# Design review: an antibody Fv against a thiamine-binding protein domain

The target was Thiamine-binding protein domain-containing protein.

Target sequence: MPSFRATIQITGLRPGHAPEEVMDMAVAAVGASHVVEANQLDIVAGIPRITVRFMVVASEYDAENQFARNAAVSMAHGVNMVATTGALRTFRRSAGKWLTV

Starting design: VH: EVKLVESGPELKKPGETVKISCKASGFDITEHAINWVKQAPGKGLKWMGWIVHSKGKQTYADDFKGRFAFSLETSASTAYLQINNLKNEDTATYFCARDMDDFGGMEYWGQGTTLTVSS VL: DIVMTQAPATLSVTPGDRVSLSCRASQSVRSFLYWYQQKSHESPRLLLKYASTRVSGIPSRFSGSGSGSDFTLTINSVEPEDVGMYYCQNGFSSPYTFGGGTKLEIK

A model of the two together, with the target as the first chain:
């Protein structure tokens, strides 16, 4: 099963929510359709960024990439229920590197 | 300019009720959480909880469930902390503070309201 | 609840000293650790967010390090006006607990 990462910048929390909830929403959104392998939260240039690593069921290469992009969009929608967001990116694991898809 | 201005010092007896106000200016109180923090004399800071207008919700830390109530008067841009059935251990300074919700920490604090509960 | 433990309880120093204050969380707070300074009879002042990011107006002698559950506030060269209490706070999950504080004083 090919492995992907979705990353999203978090620019703020909606009132009454915690960073933990944002993580939970991101993981749950991707996990609804795909196997989540890992998650992380780091600060990049002063902005929190969530990363969710997941696997997509093997099929045709372009279809796999589209499933991953759809998962990232679902993650963004779920996260936006509790937070405001910035840049959303999707990467495929290929030959030991993360390639933008 | 963001400001939080709390009501003046209170002197109370055990069993009485107190209501501390926190008037906000420079921001829309309905768009932020207002936190309350207790500091007993010579002691550290203790997070009491928060209130949010948009969720219609209060959250209390375990030690502050029961006798403590947060409320908002949005038309007056004011948050309130009410403490019922006062006890001697309620003697403390009480701070209101804006935000844990923007990832920026509690950057804006009221000046603190000193409450003394004595017989 | 996440317990925040600070050490030492009191730190007595000479101006110009480099000092480090420890904060440990009982569970990971990732990078959502905040440091506050409180001078006598004042409200707390936010120094650092995200464990290491200085807020606007905070002198560069204040720096922070750590992630997860072990954090350090460093004052590179202590000045007399730095006297006061220093608190760390969990900002990852509710309840947003504070540490017990470290008192910084001049010998």
């Amino acid at each position: 099963m090919p492995s992907f990462r979705a990353t999203i910048q978090i620019t703020g929390l909606r009132p009454g929510h915690a960073p933990e909830e944002v993580m939970d929403m991101a993981v749950a959104a991707v996990g609804a359709s795909h196997v989540v392998e890992a998650n992380q939260l780091d600060i990049v240039a002063g902005i929190p960024r969530i990363t969710v690593r997941f696997m997509v069921v093997a099929s045709e290469y372009d279809a796999e990439n589209q499933f991953a992009r759809n998962a990232a969009v679902s993650m963004a929608h779920g996260v936006n229920m509790v937070a405001t967001t910035g840049a959303l990116r999707t990467f495929r694991r290929s030959a030991g590197k993360w390639l933008t898809v | 300019e963001v400001k939080l201005v709390e009501s003046g010092p209170e002197l109370k007896k055990p069993g009485e009720t107190v209501k501390i106000s926190c008037k906000a200016s420079g921001f829309d109180i309905t768009e932020h959480a207002i936190n309350w923090v207790k500091q007993a004399p010579g002691k550290g800071l203790k997070w009491m909880g928060w209130i949010v207008h948009s969720k219609g919700k209060q959250t209390y830390a375990d030690d502050f469930k029961g006798r403590f109530a947060f409320s908002l008067e949005t038309s007056a841009s004011t948050a309130y902390l009410q403490i019922n059935n006062l006890k001697n251990e309620d003697t403390a300074t009480y701070f209101c503070a804006r935000d844990m919700d923007d990832f920026g920490g509690m950057e804006y604090w009221g000046q603190g309201t000193t409450l003394t509960v004595s017989s | 609840d996440i317990v925040m433990t600070q050490a030492p309880a009191t730190l007595s120093v000479t101006p110009g000293d480099r000092v480090s204050l420890s904060c440990r969380a009982s569970q990971s707070v990732r990078s959502f650790l905040y440091w506050y300074q409180q001078k006598s009879h004042e409200s707390p002042r936010l120094l650092l967010k995200y464990a290491s990011t200085r807020v606007s107006g905070i002198p560069s002698r204040f720096s922070g390090s750590g992630s997860g559950s072990d954090f350090t506030l460093t004052i590179n060269s202590v000045e007399p006006e730095d006297v006061g209490m220093y608190y760390c706070q969990n900002g990852f999950s509710s309840p947003y607990t504070f540490g017990g504080g470290t008192k910084l004083e001049i010998k």

All structures and binding outcomes described here were predicted by computation, and none was measured in an experiment.

## The VL contact surface and VH CDR-H2

Round 1 introduced VL p.Phe32Tyr/p.Gly91Ile (numbering is sequential along each chain, and residues without a VH or VL label are the target's). In the starting design, the first baseline, VL Phe32 rested against Pro19, Leu41 and Pro48, while VL Gly91 only grazed Pro19. The variant was predicted to bind far more weakly and was dropped. It gave no reliable model of the complex, so its contacts could not be read. An added hydroxyl on a nonpolar patch or a branched side chain in the space of a glycine could each have been responsible.

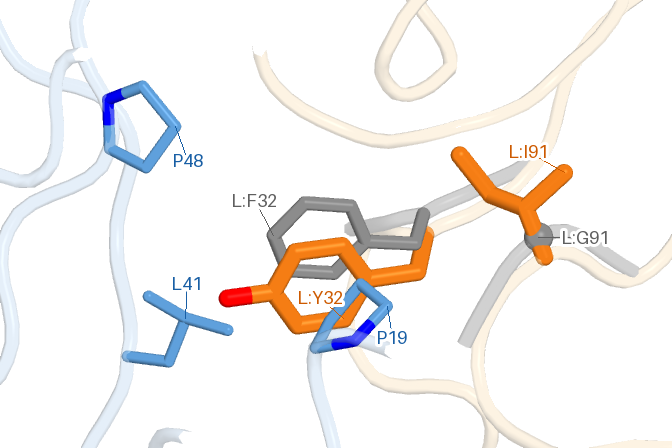
VL p.Phe32Tyr/p.Gly91Ile is overlaid on the baseline pose near Pro19, Leu41 and Pro48, with old side chains in gray, new ones in orange and target residues in blue. Here and below, any dashes link polar atoms that lie close in one sampled model; a bond that most other predictions lack is treated as absent in the text.

Round 2 tested VH p.Trp50Tyr/p.Ser54Asn in CDR-H2. VH Trp50 lay against Gly16 in a target loop, and VH Ser54 brushed the neighboring Pro15. Predicted binding was about the same, and the baseline was kept. VH Tyr50 still covered Gly16 and added a hydrogen bond to its backbone, while VH Asn54 made no lasting contact. The new bond may only have made up for the smaller ring and the cost of shedding water.

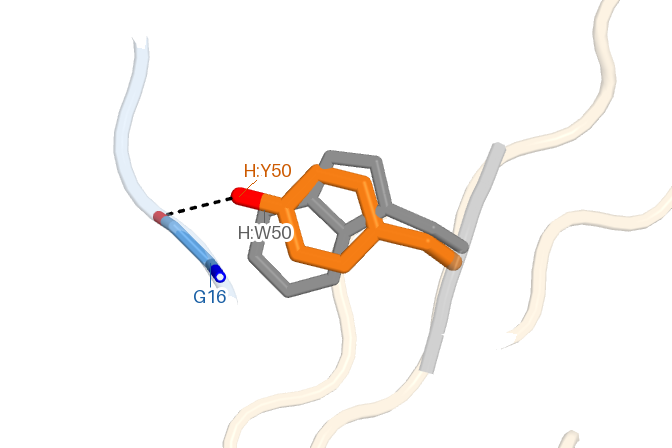
VH p.Trp50Tyr is shown beside target Gly16.

In round 3, VL p.Ser31Thr/p.Tyr50Gly changed residues that both leaned on Ile43, with VL Tyr50 also reaching Pro48. The pair was expected to hurt binding and was not adopted. The variant could not be placed on the target with confidence. Removing an aromatic ring from a hydrophobic surface seemed a likelier cause than adding a methyl group to serine, although neither mutation was tested alone.

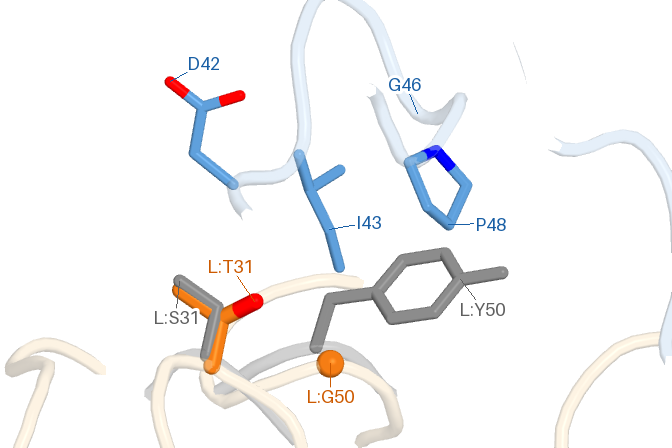
VL p.Ser31Thr/p.Tyr50Gly is shown with target Asp42, Ile43, Gly46 and Pro48.

Round 4 spanned both chains with VH p.Lys55His/VL p.Phe32Asp. VH Lys55 skimmed Pro15, Gly16 and His17, whereas VL Phe32 sat on Pro19, Leu41 and Pro48. This design was predicted to bind far worse, leaving the baseline unchanged. No dependable pose emerged. A short, charged aspartate is a poor partner for proline and leucine side chains, which probably mattered, though the histidine may have contributed.

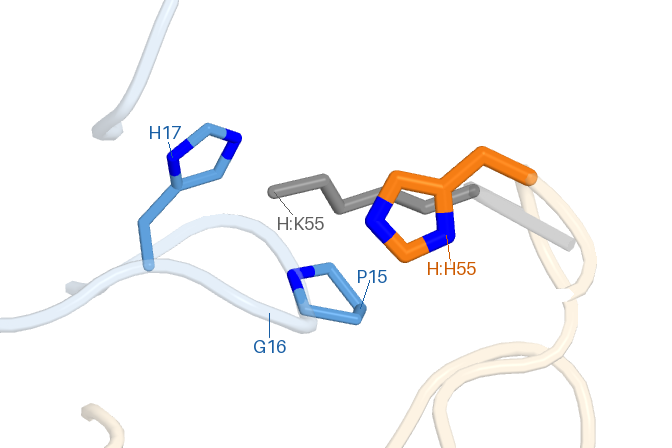
VH p.Lys55His is overlaid on the baseline pose beside target Pro15, Gly16 and His17.

## Along the target's Arg14 to Ala18 loop

Round 5 made the single mutation VH p.Glu31Asp in CDR-H1, where the glutamate had only a glancing contact with Pro15. It was expected to make little difference and was not carried forward. VH Asp31 touched Pro15 just as lightly. Shortening a peripheral side chain while preserving its charge apparently changed little that the target could sense.

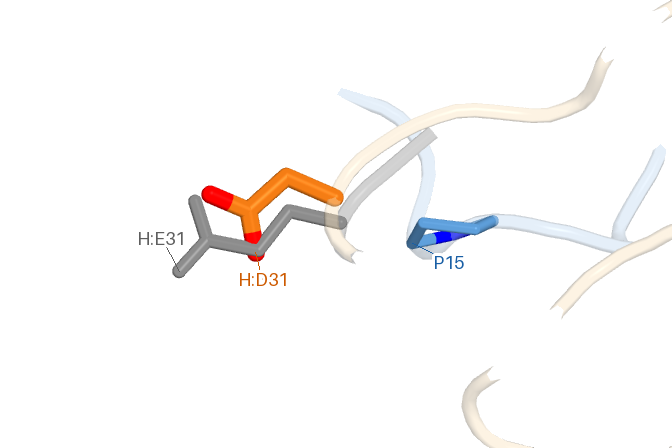
VH p.Glu31Asp is shown next to target Pro15.

Round 6 tried VL p.Tyr96Trp in CDR-L3, replacing a ring that lay against Ala18. The variant was predicted to bind more tightly and became the baseline. VL Trp96 met the same Ala18, so no new partner explained the gain. The broader indole may simply have covered this small nonpolar residue more completely.

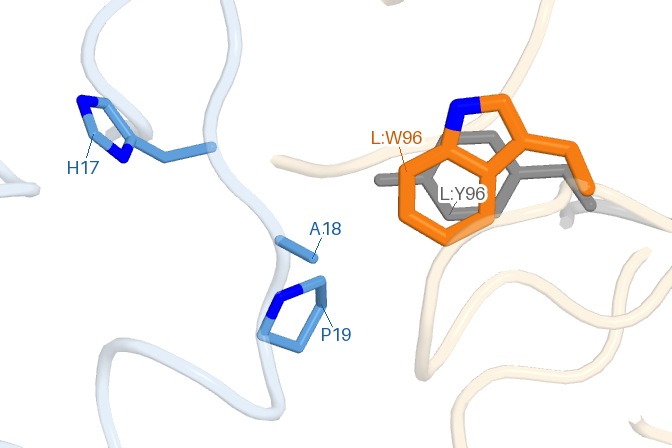
VL p.Tyr96Trp is shown with target His17, Ala18 and Pro19.

Round 7 applied VH p.Ala33Gln/p.Phe103Tyr. VH Ala33 hardly reached Pro15 and Gly16, while VH Phe103 in CDR-H3 nestled among Ile10, Leu13, Pro19 and Pro48. Together the mutations were expected to hurt binding severely, and both were discarded. VH Gln33 formed a hydrogen bond to the Gly16 backbone. VH Tyr103 kept Ile10, Leu13 and Pro48 and touched Gly12, but lost Pro19. One plausible reading was that a hydroxyl in these hydrophobic surroundings cost more than the new bond returned, although a poor fit of the glutamine could not be excluded.

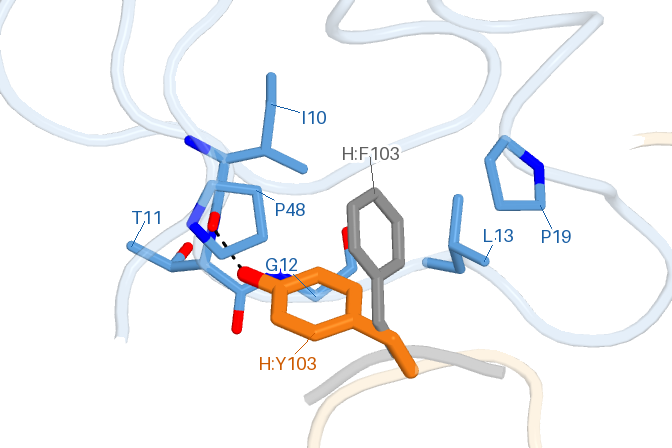
VH p.Phe103Tyr is shown among target Ile10, Thr11, Gly12, Leu13, Pro19 and Pro48.

Round 8 moved one position along CDR-H3 with VH p.Asp102Asn. The aspartate had made only faint contact with Gly12 and Leu13. This mutation was expected to help, and it joined the baseline. VH Asn102 hydrogen-bonded to the Leu13 backbone and settled against Leu13, Arg14 and Pro15. Elsewhere, VL Phe92 exchanged its contact with Met23 for one with Leu41. Unlike a charged aspartate, asparagine can donate a hydrogen bond to a backbone carbonyl, which probably let a side chain of nearly the same shape lie closer to the target.

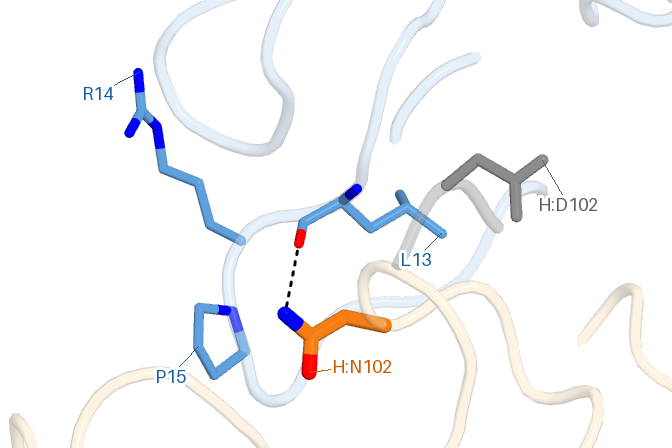
VH p.Asp102Asn is shown near target Leu13, Arg14 and Pro15, with the old binder overlaid on the new pose.

## Around Pro19 and the target helix

Round 9 examined VL p.Phe32Glu/p.Phe92Trp. VL Phe32 still covered Pro19, Leu41 and Pro48. VL Phe92 lay against Pro19, Glu20 and Leu41, and its backbone was hydrogen-bonded to that of Glu20. The variant was predicted to bind far more weakly and was set aside. With no trustworthy pose, the cause could only be inferred, but as in round 4 a carboxylate had replaced a ring facing nonpolar side chains.

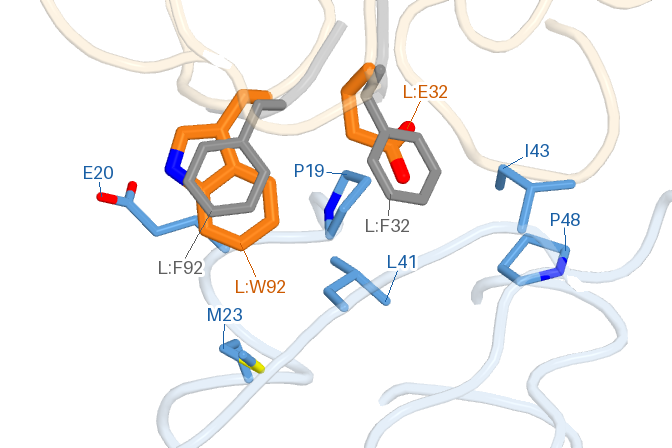
VL p.Phe32Glu/p.Phe92Trp is overlaid on the baseline pose with target Pro19, Glu20, Met23, Leu41, Ile43 and Pro48.

Round 10 used VL p.Phe32Ile/p.Phe92Trp to replace the same phenylalanines beside Pro19 and Leu41. The resulting design was predicted to bind better and became the baseline. VL Ile32 held Pro19 and Leu41 but no longer reached Pro48. VL Trp92 kept Pro19, Glu20 and the backbone hydrogen bond, and met Met23 in place of Leu41, perhaps covering the helix more fully. Because the variants of rounds 9 and 10 differed only at VL position 32, they showed a strong predicted preference there for isoleucine over glutamate. They did not show how the gain over the previous baseline was shared between isoleucine and tryptophan.

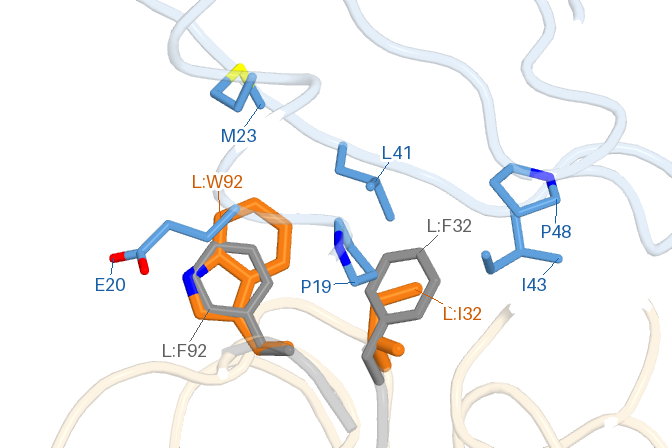
VL p.Phe32Ile/p.Phe92Trp is shown with target Pro19, Glu20, Met23, Leu41, Ile43 and Pro48.

In round 11 the mutations were VH p.Glu31Asp/p.Phe103Asn. VH Glu31 remained at the fringe of Pro15, and VH Phe103 pressed against Ile10, Leu13 and Pro48. The pair was expected to hurt greatly and was rejected. The model found no convincing placement for the variant. Since the aspartate alone had been neutral in round 5, the likely cause was the exchange of a large hydrophobic ring for a small polar amide.

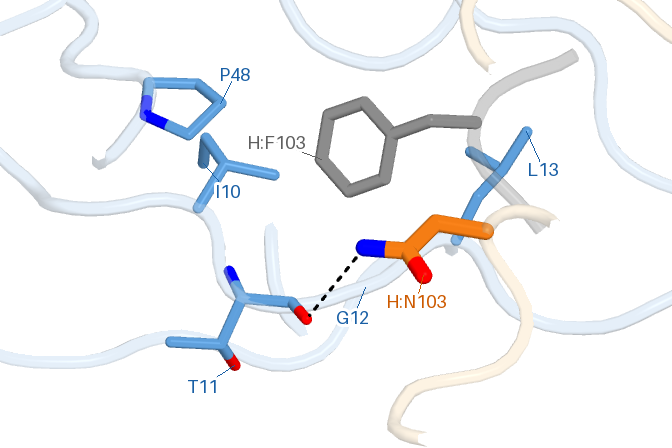
VH p.Phe103Asn is shown with target Ile10, Thr11, Gly12, Leu13 and Pro48.

Round 12 tested VL p.Ile32Tyr alone, where the isoleucine touched Pro19 and Leu41. The variant was predicted to bind far worse, so VL Ile32 stayed. VL Tyr32 retained both contacts and added Pro48, so the contacts alone did not explain the loss. Its hydroxyl may have been buried without a partner, which would also fit round 1, or its ring may have crowded VL Trp92. Touching more of the target did not guarantee a better fit.

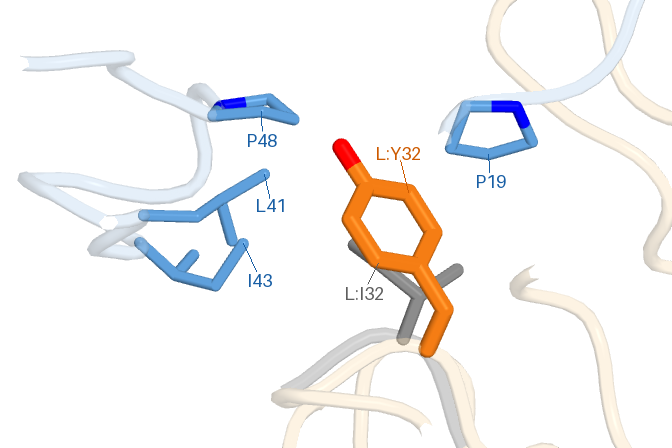
VL p.Ile32Tyr is shown near target Pro19, Leu41, Ile43 and Pro48.

## The Gly16 backbone and the surface around Pro48

Round 13 brought in VH p.Ala33Asn/VL p.Tyr50Phe. In this baseline VH Ala33 had no persistent contact with the target, and VL Tyr50 lay over Ile43 and Pro48. The design was predicted to bind more tightly, and both mutations were carried forward. VH Asn33 rested on Pro15 and hydrogen-bonded to the Gly16 backbone, while VL Phe50 preserved the tyrosine's contacts. Elsewhere, VH Asn102 regained contact with Arg14, and VL Arg30 reached Leu41. The amide may have steadied the target loop, and phenylalanine may have better suited a nonpolar surface, but their effects could not be separated.

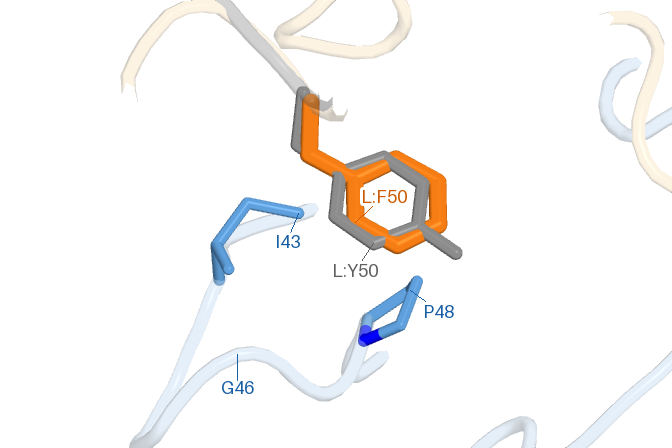
VL p.Tyr50Phe is shown with target Ile43, Gly46 and Pro48.

Round 14 made VH p.Trp50Thr/p.Phe103Ala. VH Trp50 covered Gly16, and VH Phe103 was surrounded by Ile10, Gly12, Leu13, Pro19 and Pro48. This variant was predicted to bind far more weakly, and the baseline stood. The Fv adopted a different pose, in which VH Thr50 had no stable contact and VH Ala103 merely brushed Val73 and Leu88. Losing both rings probably removed the packing that held the Fv in place.

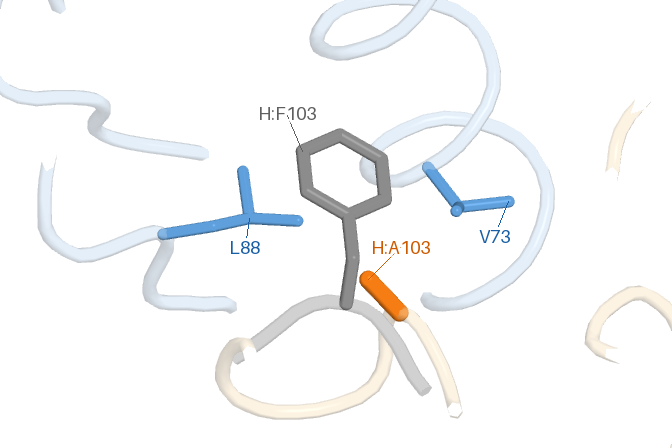
VH p.Phe103Ala is shown near target Val73 and Leu88, with the old binder overlaid on the new pose.

Round 15 tried VH p.Asn33Leu, replacing the side chain that touched Pro15 and bonded to the Gly16 backbone. The mutation was expected to hurt and was not kept. VH Leu33 only grazed Gly16, while VH Val52 lost its packing against Gly16 and VH Lys55 its packing against His17. Leucine is broadly similar in shape to asparagine but cannot form side-chain hydrogen bonds, which suggested that the amide had helped align the target loop with CDR-H2.

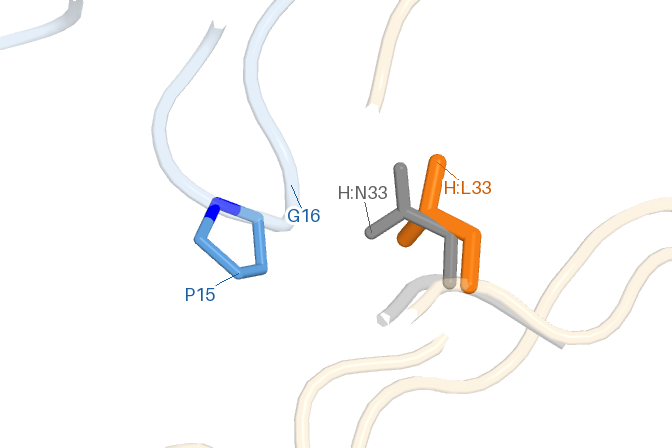
VH p.Asn33Leu is shown beside target Pro15 and Gly16.

## The whole interface

The best design was the baseline from round 13, carrying VH p.Ala33Asn/p.Asp102Asn and VL p.Phe32Ile/p.Tyr50Phe/p.Phe92Trp/p.Tyr96Trp. It was predicted to bind far better than the starting design, and its interface was modelled with confidence.

Final design: VH: EVKLVESGPELKKPGETVKISCKASGFDITEHNINWVKQAPGKGLKWMGWIVHSKGKQTYADDFKGRFAFSLETSASTAYLQINNLKNEDTATYFCARDMDNFGGMEYWGQGTTLTVSS VL: DIVMTQAPATLSVTPGDRVSLSCRASQSVRSILYWYQQKSHESPRLLLKFASTRVSGIPSRFSGSGSGSDFTLTINSVEPEDVGMYYCQNGWSSPWTFGGGTKLEIK

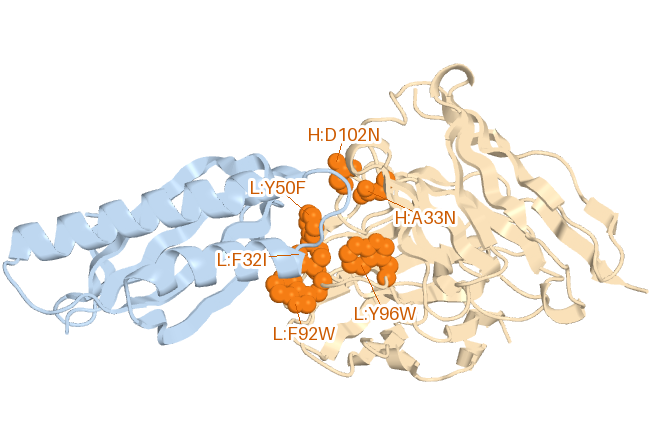
The final complex is shown with the target in pale blue, the binder in pale orange and the side chains that differ from the start as orange spheres.

The predictions favored a hydrophobic center, with VH Phe103 among Ile10, Leu13, Pro19 and Pro48, a nonpolar VL Ile32 on Pro19 and Leu41, and an aromatic ring at VL position 50 over Ile43 and Pro48. They also favored VL Trp96 on Ala18 and, in combination with VL Ile32, VL Trp92 along the helix. Either tryptophan or tyrosine appeared acceptable at VH position 50, over Gly16. Where the target offered its backbone, the preference was for short, neutral amides, with VH Asn102 bonding to Leu13 and VH Asn33 to Gly16.

The predictions argued against tyrosine or an acidic residue at VL position 32, and against leucine at VH position 33. Replacing VH Phe103, even with tyrosine, and stripping the ring from VL position 50 also looked best avoided, although that evidence came only from paired mutations.